# Designing a minibinder for an McjB-domain protein

The target is the microcin J25-processing protein McjB C-terminal domain-containing protein from Actinomycetes.

Target sequence: MTSPCAIPPRTSVGRARVLPGIAAGIAAVLAKLPPKYLCATMEFVRGAARPAPAVVVADAREAVLAASLRCAVDGCLRLSIATALLCRFRGVWPTWRVGVRSTPFSAHAWVEADGRAIGESFPDGYYHPILTVAPRGFA

Starting binder: ESIRERFYKRALDSLDDPELKERFAKIFSRAVPNPSMDFFIEMGEEMSKEELVEFVKKLLEEDEDQ

The two are predicted to dock like this:
Amino acid sequence: MTSPCAIPPRTSVGRARVLPGIAAGIAAVLAKLPPKYLCATMEFVRGAARPAPAVVVADAREAVLAASLRCAVDGCLRLSIATALLCRFRGVWPTWRVGVRSTPFSAHAWVEADGRAIGESFPDGYYHPILTVAPRGFA
Amino acid sequence: ESIRERFYKRALDSLDDPELKERFAKIFSRAVPNPSMDFFIEMGEEMSKEELVEFVKKLLEEDEDQ
Repeated sequence: MTSPCAIPPRTSVGRARVLPGIAAGIAAVLAKLPPKYLCATMEFVRGAARPAPAVVVADAREAVLAASLRCAVDGCLRLSIATALLCRFRGVWPTWRVGVRSTPFSAHAWVEADGRAIGESFPDGYYHPILTVAPRGFA
Repeated sequence: ESIRERFYKRALDSLDDPELKERFAKIFSRAVPNPSMDFFIEMGEEMSKEELVEFVKKLLEEDEDQ
């Protein structure tokens, strides 16, 4: 009888925690910038990075959530920025968006890959995007 | 005066139609406070008058469709 192989990721736990933590720290600073500077910074960091696959974006988002309580509790803007930064450290870029809706009047920040929001519970079209930094090939 | 109050007044002053002003005031009174909303309000401060009016009209059209 073969027990299920220990398929826990063999990724370096220390390195996995360090990079997401750094991304979260940088995101905390970036989230305080005036919007035009934040947008310009995200466009600069995105550069010509290729689109991130959905699995990569989901893994990055979960890693940020594991490394930063603030992103987990009340930080969708911070979480979305950190996720994009971590993806960029890994050589790819998600579609980063900020959007609003009227009822209730609210704003949200998230990331997309493969045409869908990653790690969000809302349906497609729920928020009207007002800011988008997409990977090369879709811009 | 807070950035929220400044944004609100500017948006109202930019709208010509009293009906739109009333509808925007109603929606804005129910705004959910969070950092993403603060970021949106700051974006609105960066918008031209024309951009702001167009955006508010789109927002109100979504409300009417619901």

All structures and binding outcomes here are computed predictions, with no affinity measurements behind them.

## Step 1: S36A, F39Y, Q66H

Binder S36 rests on target A107 and H108, F39 sits among target P35, L38, L77, V98 and L131, and terminal Q66 grazes target R101 and T103. What do S36A, F39Y and Q66H do together?

The predicted effect is negative, so the starting design remains the parent. No reliable binding pose emerges to suggest which substitution is responsible.

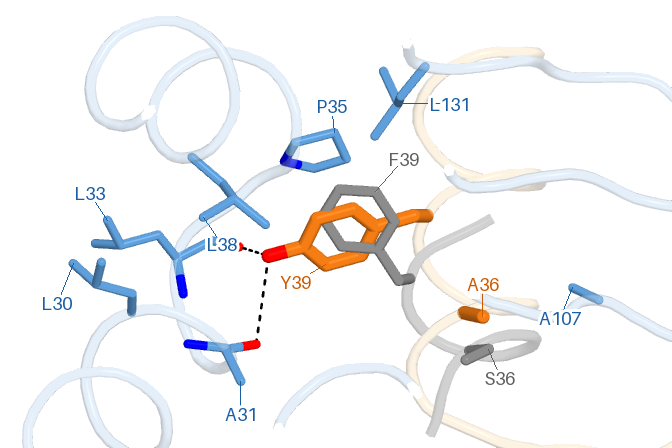
F39Y and S36A, old side chains gray and new ones orange, with target residues including P35, L38 and A107 in blue. Here and below, any dashes link polar atoms that lie close in one sampled model; only those that persist from model to model count as bonds in the text.

## Step 2: I27F, F28L, E62R

In binder helix 2, I27 and F28 lean on target F105, while E62 in helix 4 brushes target R101, S102 and H128. How do I27F, F28L and E62R fare?

They are predicted to diminish binding sharply, and the parent stays. Reshaping the fit around target F105 may be costly, but the modelled complex is too uncertain to tell.

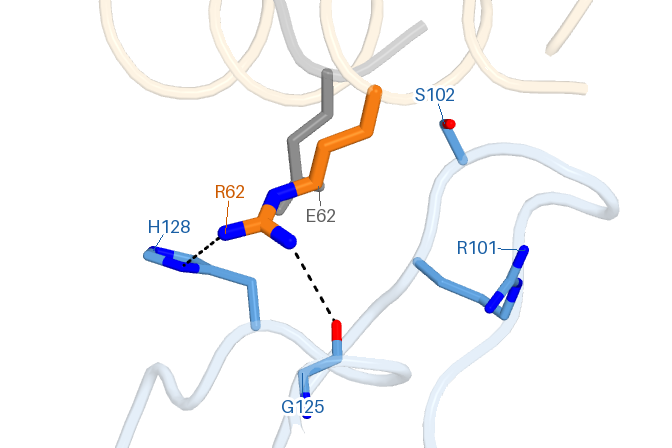
E62R with target R101, S102 and H128.

## Step 3: R30F, F39M

Binder R30 skims target F105, and F39 occupies the hydrophobic patch around target L38 and L77. What follows from R30F and F39M?

Predicted binding diminishes, and neither is kept. Without a dependable pose, contacts cannot explain the loss.

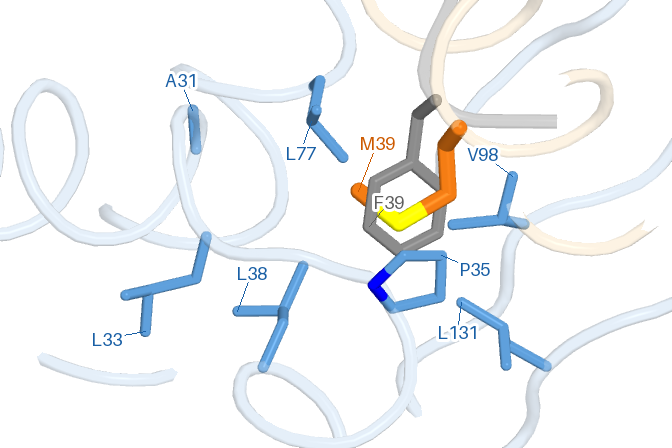
F39M with target P35, L38, L77 and V98.

## Step 4: R30T, E42R, E62L

Binder E42 in helix 3 lies against target P35, while R30 and E62 make only glancing contacts. What happens with R30T, E42R and E62L?

The predicted effect is positive, making this the parent. T30 meets target P104 and hydrogen-bonds to the F105 backbone, R42 bonds to the backbone of target A31 and L33, and L62 rests on target H128. Arginine can donate hydrogen bonds to carbonyls where glutamate cannot, though any of the three may contribute.

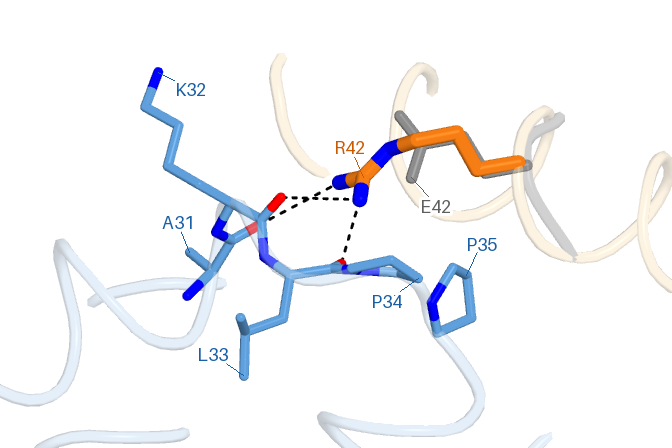
E42R with target A31, L33 and P35.

## Step 5: F39Y, M43Q

Binder F39 fills its hydrophobic patch, and nearby M43 touches target P35, I130 and L131. How does the site receive F39Y and M43Q?

The pair is predicted to diminish binding and is dropped. Y39 bonds to the target L33 backbone but leaves L38, V98 and L131, while Q43 loses target I130 and L131. The added polarity probably suits this greasy surface poorly.

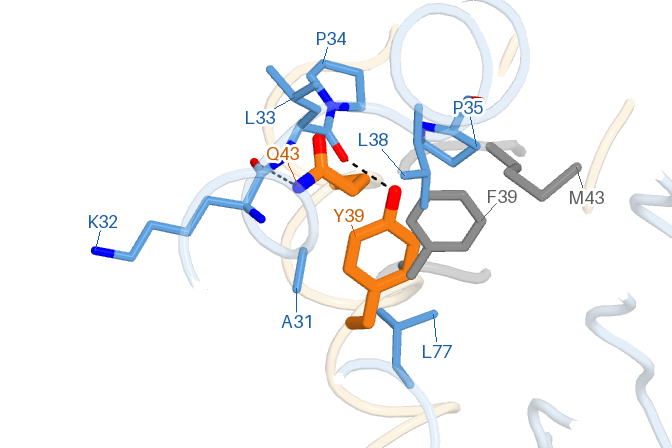
F39Y and M43Q with target L33, P34, P35 and L77.

## Step 6: D63E

Binder D63 in helix 4 hydrogen-bonds to target T103 and, through its backbone, to target S102. Does lengthening it with D63E matter?

It is predicted to boost binding and joins the parent. E63 keeps only the S102 bond, but binder L59 and Q66 gain their own bonds to target S102, suggesting that the binder's end settles better against this loop.

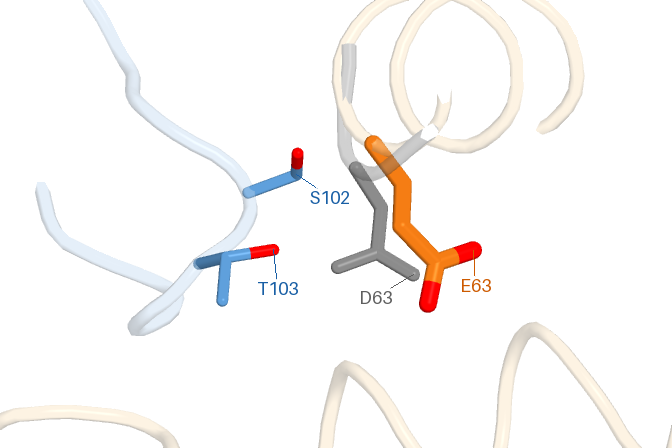
D63E with target S102 and T103.

## Step 7: V32Q

Binder loop residue V32 touches target P104 and S106 and shares a backbone-to-backbone hydrogen bond with target F105. What does V32Q do?

The predicted effect is about neutral, and the parent keeps valine. Q32 makes the same contacts, plausibly because backbone pairing depends little on this side chain.

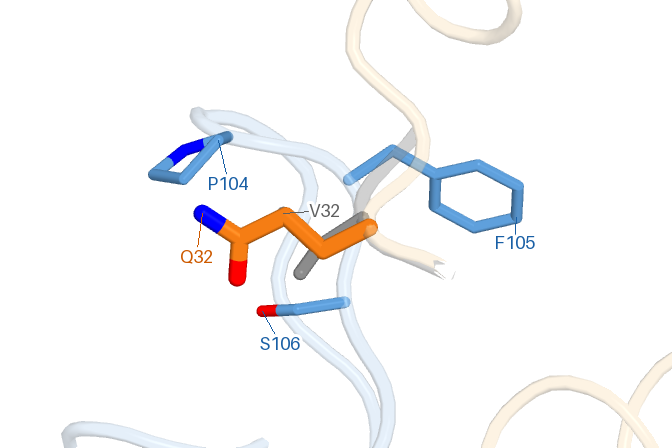
V32Q with target P104, F105 and S106.

## Step 8: T30S, P35I, Q66A

Binder T30 engages target P104 and F105, the binder's own P35 grazes target D74 and L77, and Q66 touches target R101 while bonding to S102 and T103. What comes of T30S, P35I and Q66A?

The predicted effect is strongly negative, so the parent stands. S30 preserves its contacts and I35 meets target L77 and R78, but A66 loses its hold. Lost tail bonds or removing proline early in helix 3 could be responsible.

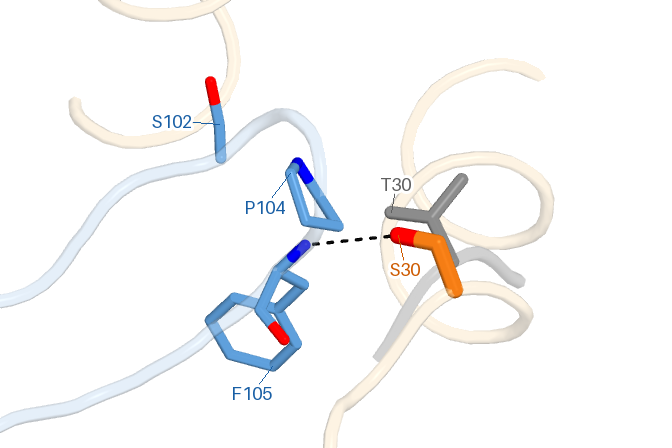
T30S with target S102, P104 and F105.

## Step 9: F28I, T30I, M37I

Binder F28, T30 and M37 all contact target F105, with M37 also reaching target S106 and A107. How do F28I, T30I and M37I perform?

Predicted binding diminishes greatly, and all are discarded. None of these isoleucines holds a stable target contact, suggesting that shape matters here as well as hydrophobicity.

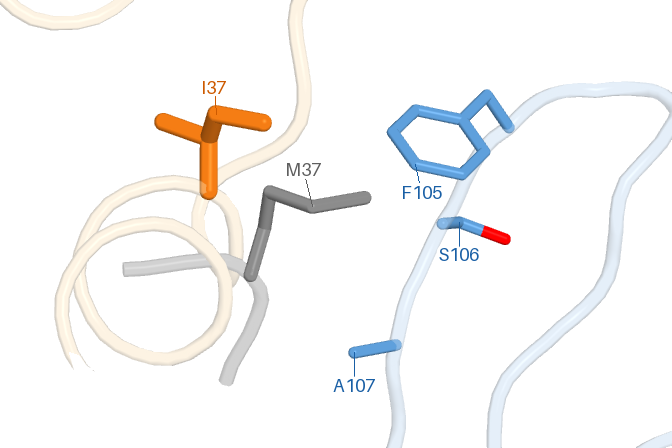
M37I with target F105, S106 and A107.

## Step 10: S36A

Binder S36, early in helix 3, sits against target A107 and H108. What does S36A do alone?

It is predicted to boost binding and is carried forward. A36 keeps both contacts, and binder N34 regains a hydrogen bond to the target A107 backbone. Alanine may steady the helix in a tight space, so the loss in step 1 probably involved the accompanying substitutions.

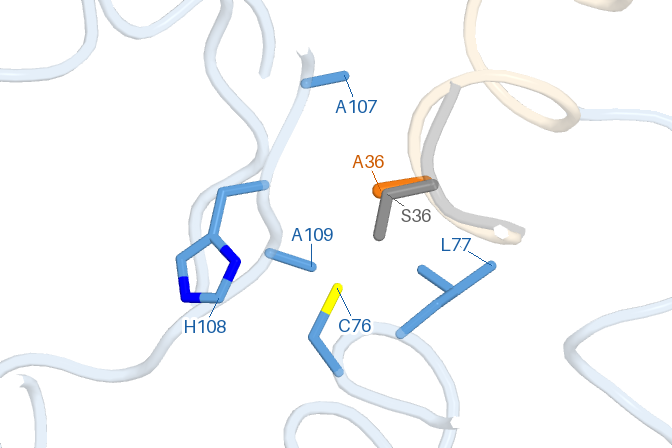
S36A with target C76, A107 and H108.

## Step 11: L59A

Binder L59 in helix 4 presses on target F105, and its backbone bonds to target S102. What is the effect of L59A?

The predicted effect is strongly negative, and leucine stays. A59 hardly reaches either residue, and binder Q66 loses its bond to the target S102 backbone. Leucine's bulk likely helps seat this end of the helix.

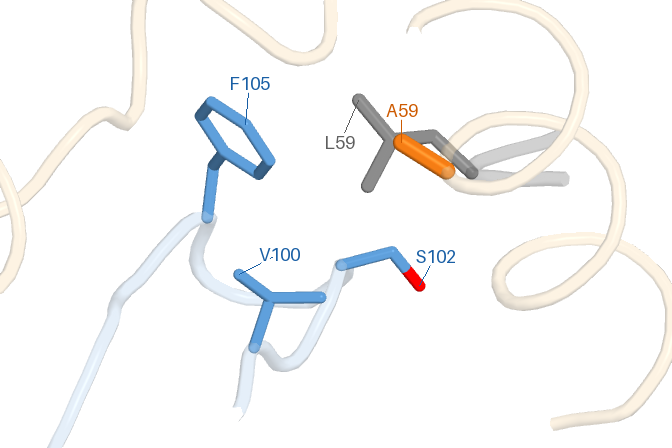
L59A with target V100, S102 and F105.

## Step 12: I27T

Binder I27 lies against target F105. How does I27T compare?

It is predicted to diminish binding and is not adopted. T27 still touches F105, but binder K58 leaves target H128 and L59 loses its bond to target S102. A smaller, polar side chain may support the aromatic ring less well.

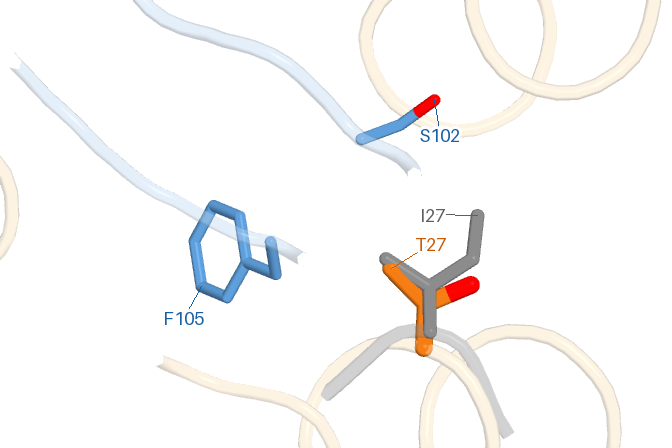
I27T with target S102 and F105.

## Step 13: A36N, M37I

Binder A36 contacts target A107 and H108, and M37 stretches along target F105, S106 and A107. What results from A36N with M37I?

A large negative effect is predicted, leaving the parent unchanged. N36 bonds to the target A107 backbone, but binder N34 loses its bond there and I37 falls short of A107. Asparagine may displace N34, and branched isoleucine may lack methionine's reach.

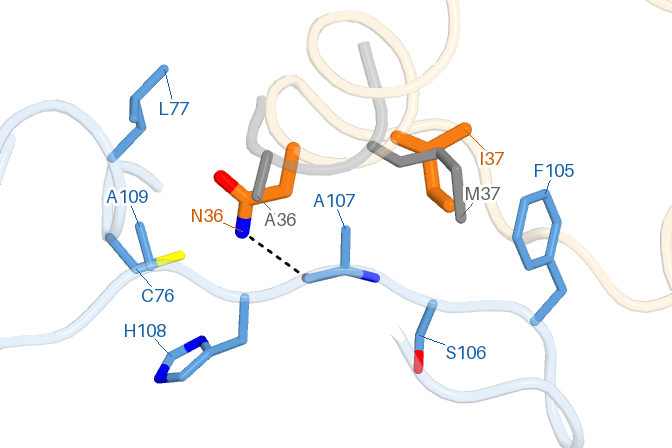
A36N and M37I with target F105, S106, A107 and H108.

## Step 14: F40I, M43L

In binder helix 3, F40 touches target V100, F105 and I130, and M43 touches target P35, I130 and L131. Where do F40I and M43L lead?

Together they are predicted to boost binding, and both enter the parent. I40 contacts target V98, V100 and I130, while L43 retains only target P35. Compact hydrophobic side chains may seat the helix better, though the contacts alone do not explain the gain.

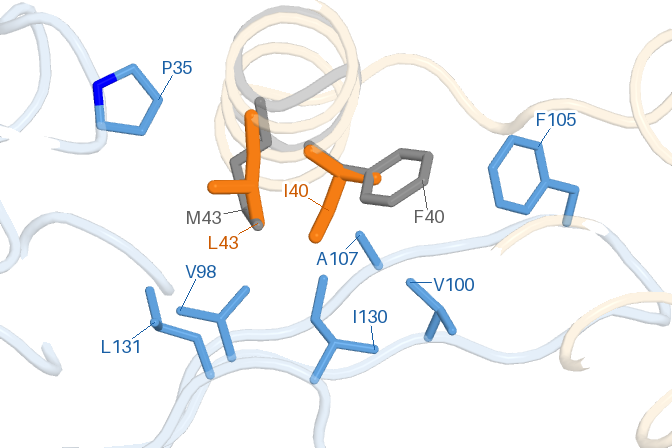
F40I and M43L with target P35, V98, V100 and I130.

## Step 15: V32Q, I41Y

Binder V32 lies along target P104 to S106, whereas I41 has no lasting target contact. What do V32Q and I41Y bring?

Predicted binding is essentially unchanged, so the parent stays. Q32 keeps the backbone bond but loses target S106, and Y41 merely brushes target F105. Both side chains seem peripheral.

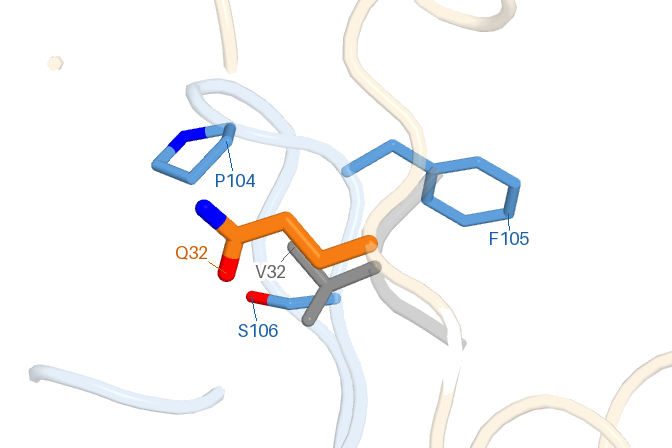
V32Q with target P104, F105 and S106.

## Step 16: E46P, L62Q

Binder E46 touches target P35 and K36 and bonds to the K36 backbone, while L62 leans on target H128. How do E46P and L62Q turn out?

They are predicted to diminish binding severely and are dropped. P46 loses contact, Q62 only skims the target, and binder Q66 loses bonds to the target backbone. Proline may distort helix 3, and glutamine may cover H128 less well.

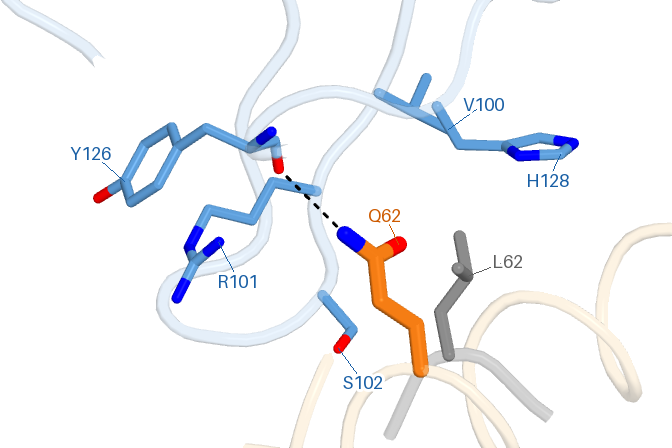
L62Q with target V100, R101, S102 and H128.

## Step 17: V32Q, M37A, R42I

Binder V32 and M37 together cover target P104 to A107, and R42 bonds to the backbone of target A31 and L33. What happens with V32Q, M37A and R42I?

The predicted effect is heavily negative, and none is retained. Q32 and A37 barely reach the target, and I42 touches target P35 without arginine's bonds. Since V32Q alone is neutral, the other substitutions are likelier causes.

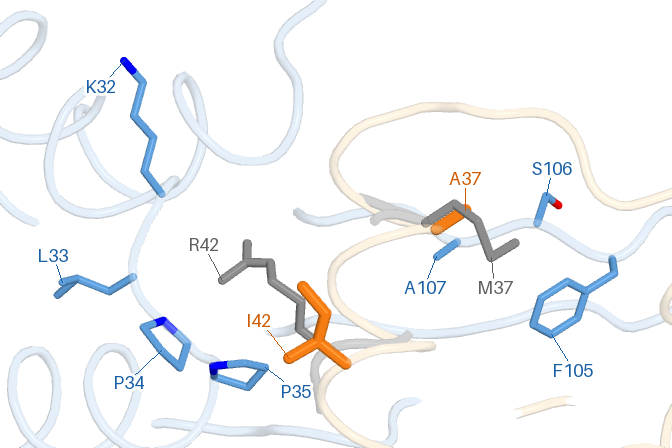
R42I and M37A with target L33, P35, F105 and A107.

## Step 18: L59K

Binder L59 now sits against target V100 and F105, its backbone bonded to target S102. What does L59K do?

Predicted binding diminishes steeply, and the parent keeps leucine. K59 retains those contacts and adds a bond to the target R101 backbone, but binder F55 loses target V100 and I130. Placing a charge among hydrophobic residues probably costs more than the bond repays.

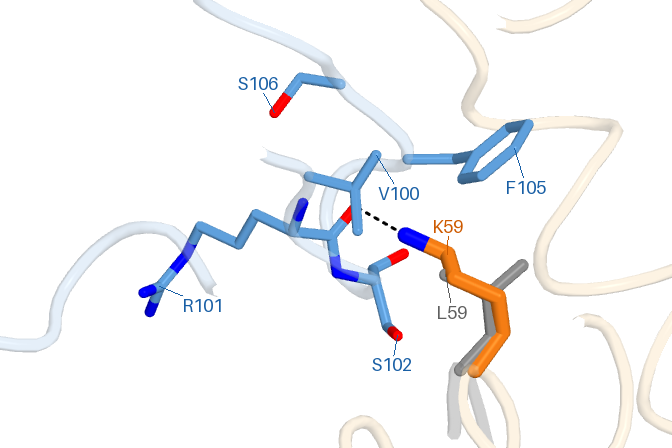
L59K with target V100, R101, S102 and F105.

## The resulting design

The best design comes from step 14 and is predicted to bind far better than the start, with a confidently modelled interface. It carries R30T, S36A, F40I, E42R, M43L, E62L and D63E.

Final binder: ESIRERFYKRALDSLDDPELKERFAKIFSTAVPNPAMDFIIRLGEEMSKEELVEFVKKLLELEEDQ

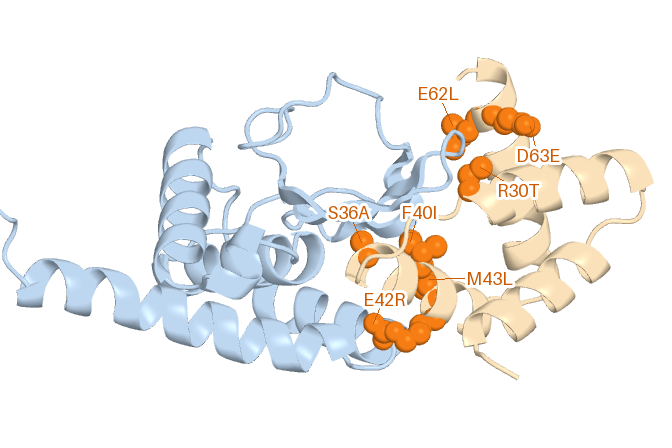
The final complex, target pale blue and binder pale orange, with side chains that differ from the start as orange spheres.

## What this target wants

The predictions favor a hydrophobic core: binder I27, F28, M37 and L59 around target F105, F39 near target L38 and L77, and I40 and F55 on target V100 and I130. Single substitutions support leucine at binder position 59, isoleucine at 27, small alanine at 36 and glutamate at 63. Aliphatic I40, L43 and L62 are supported only in combinations.

Around that core, they favor hydrogen bonds to the target backbone from binder T30, N34, R42, E46 and Q66, and from the main chain at 32, which accepts valine or glutamine.

They disfavor shrinking or charging binder L59 and putting threonine at 27. Combined substitutions also caution against polar groups at 39 and 43, shortening or branching M37, proline at 46, and stripping the hydrogen bonds from R42 or Q66.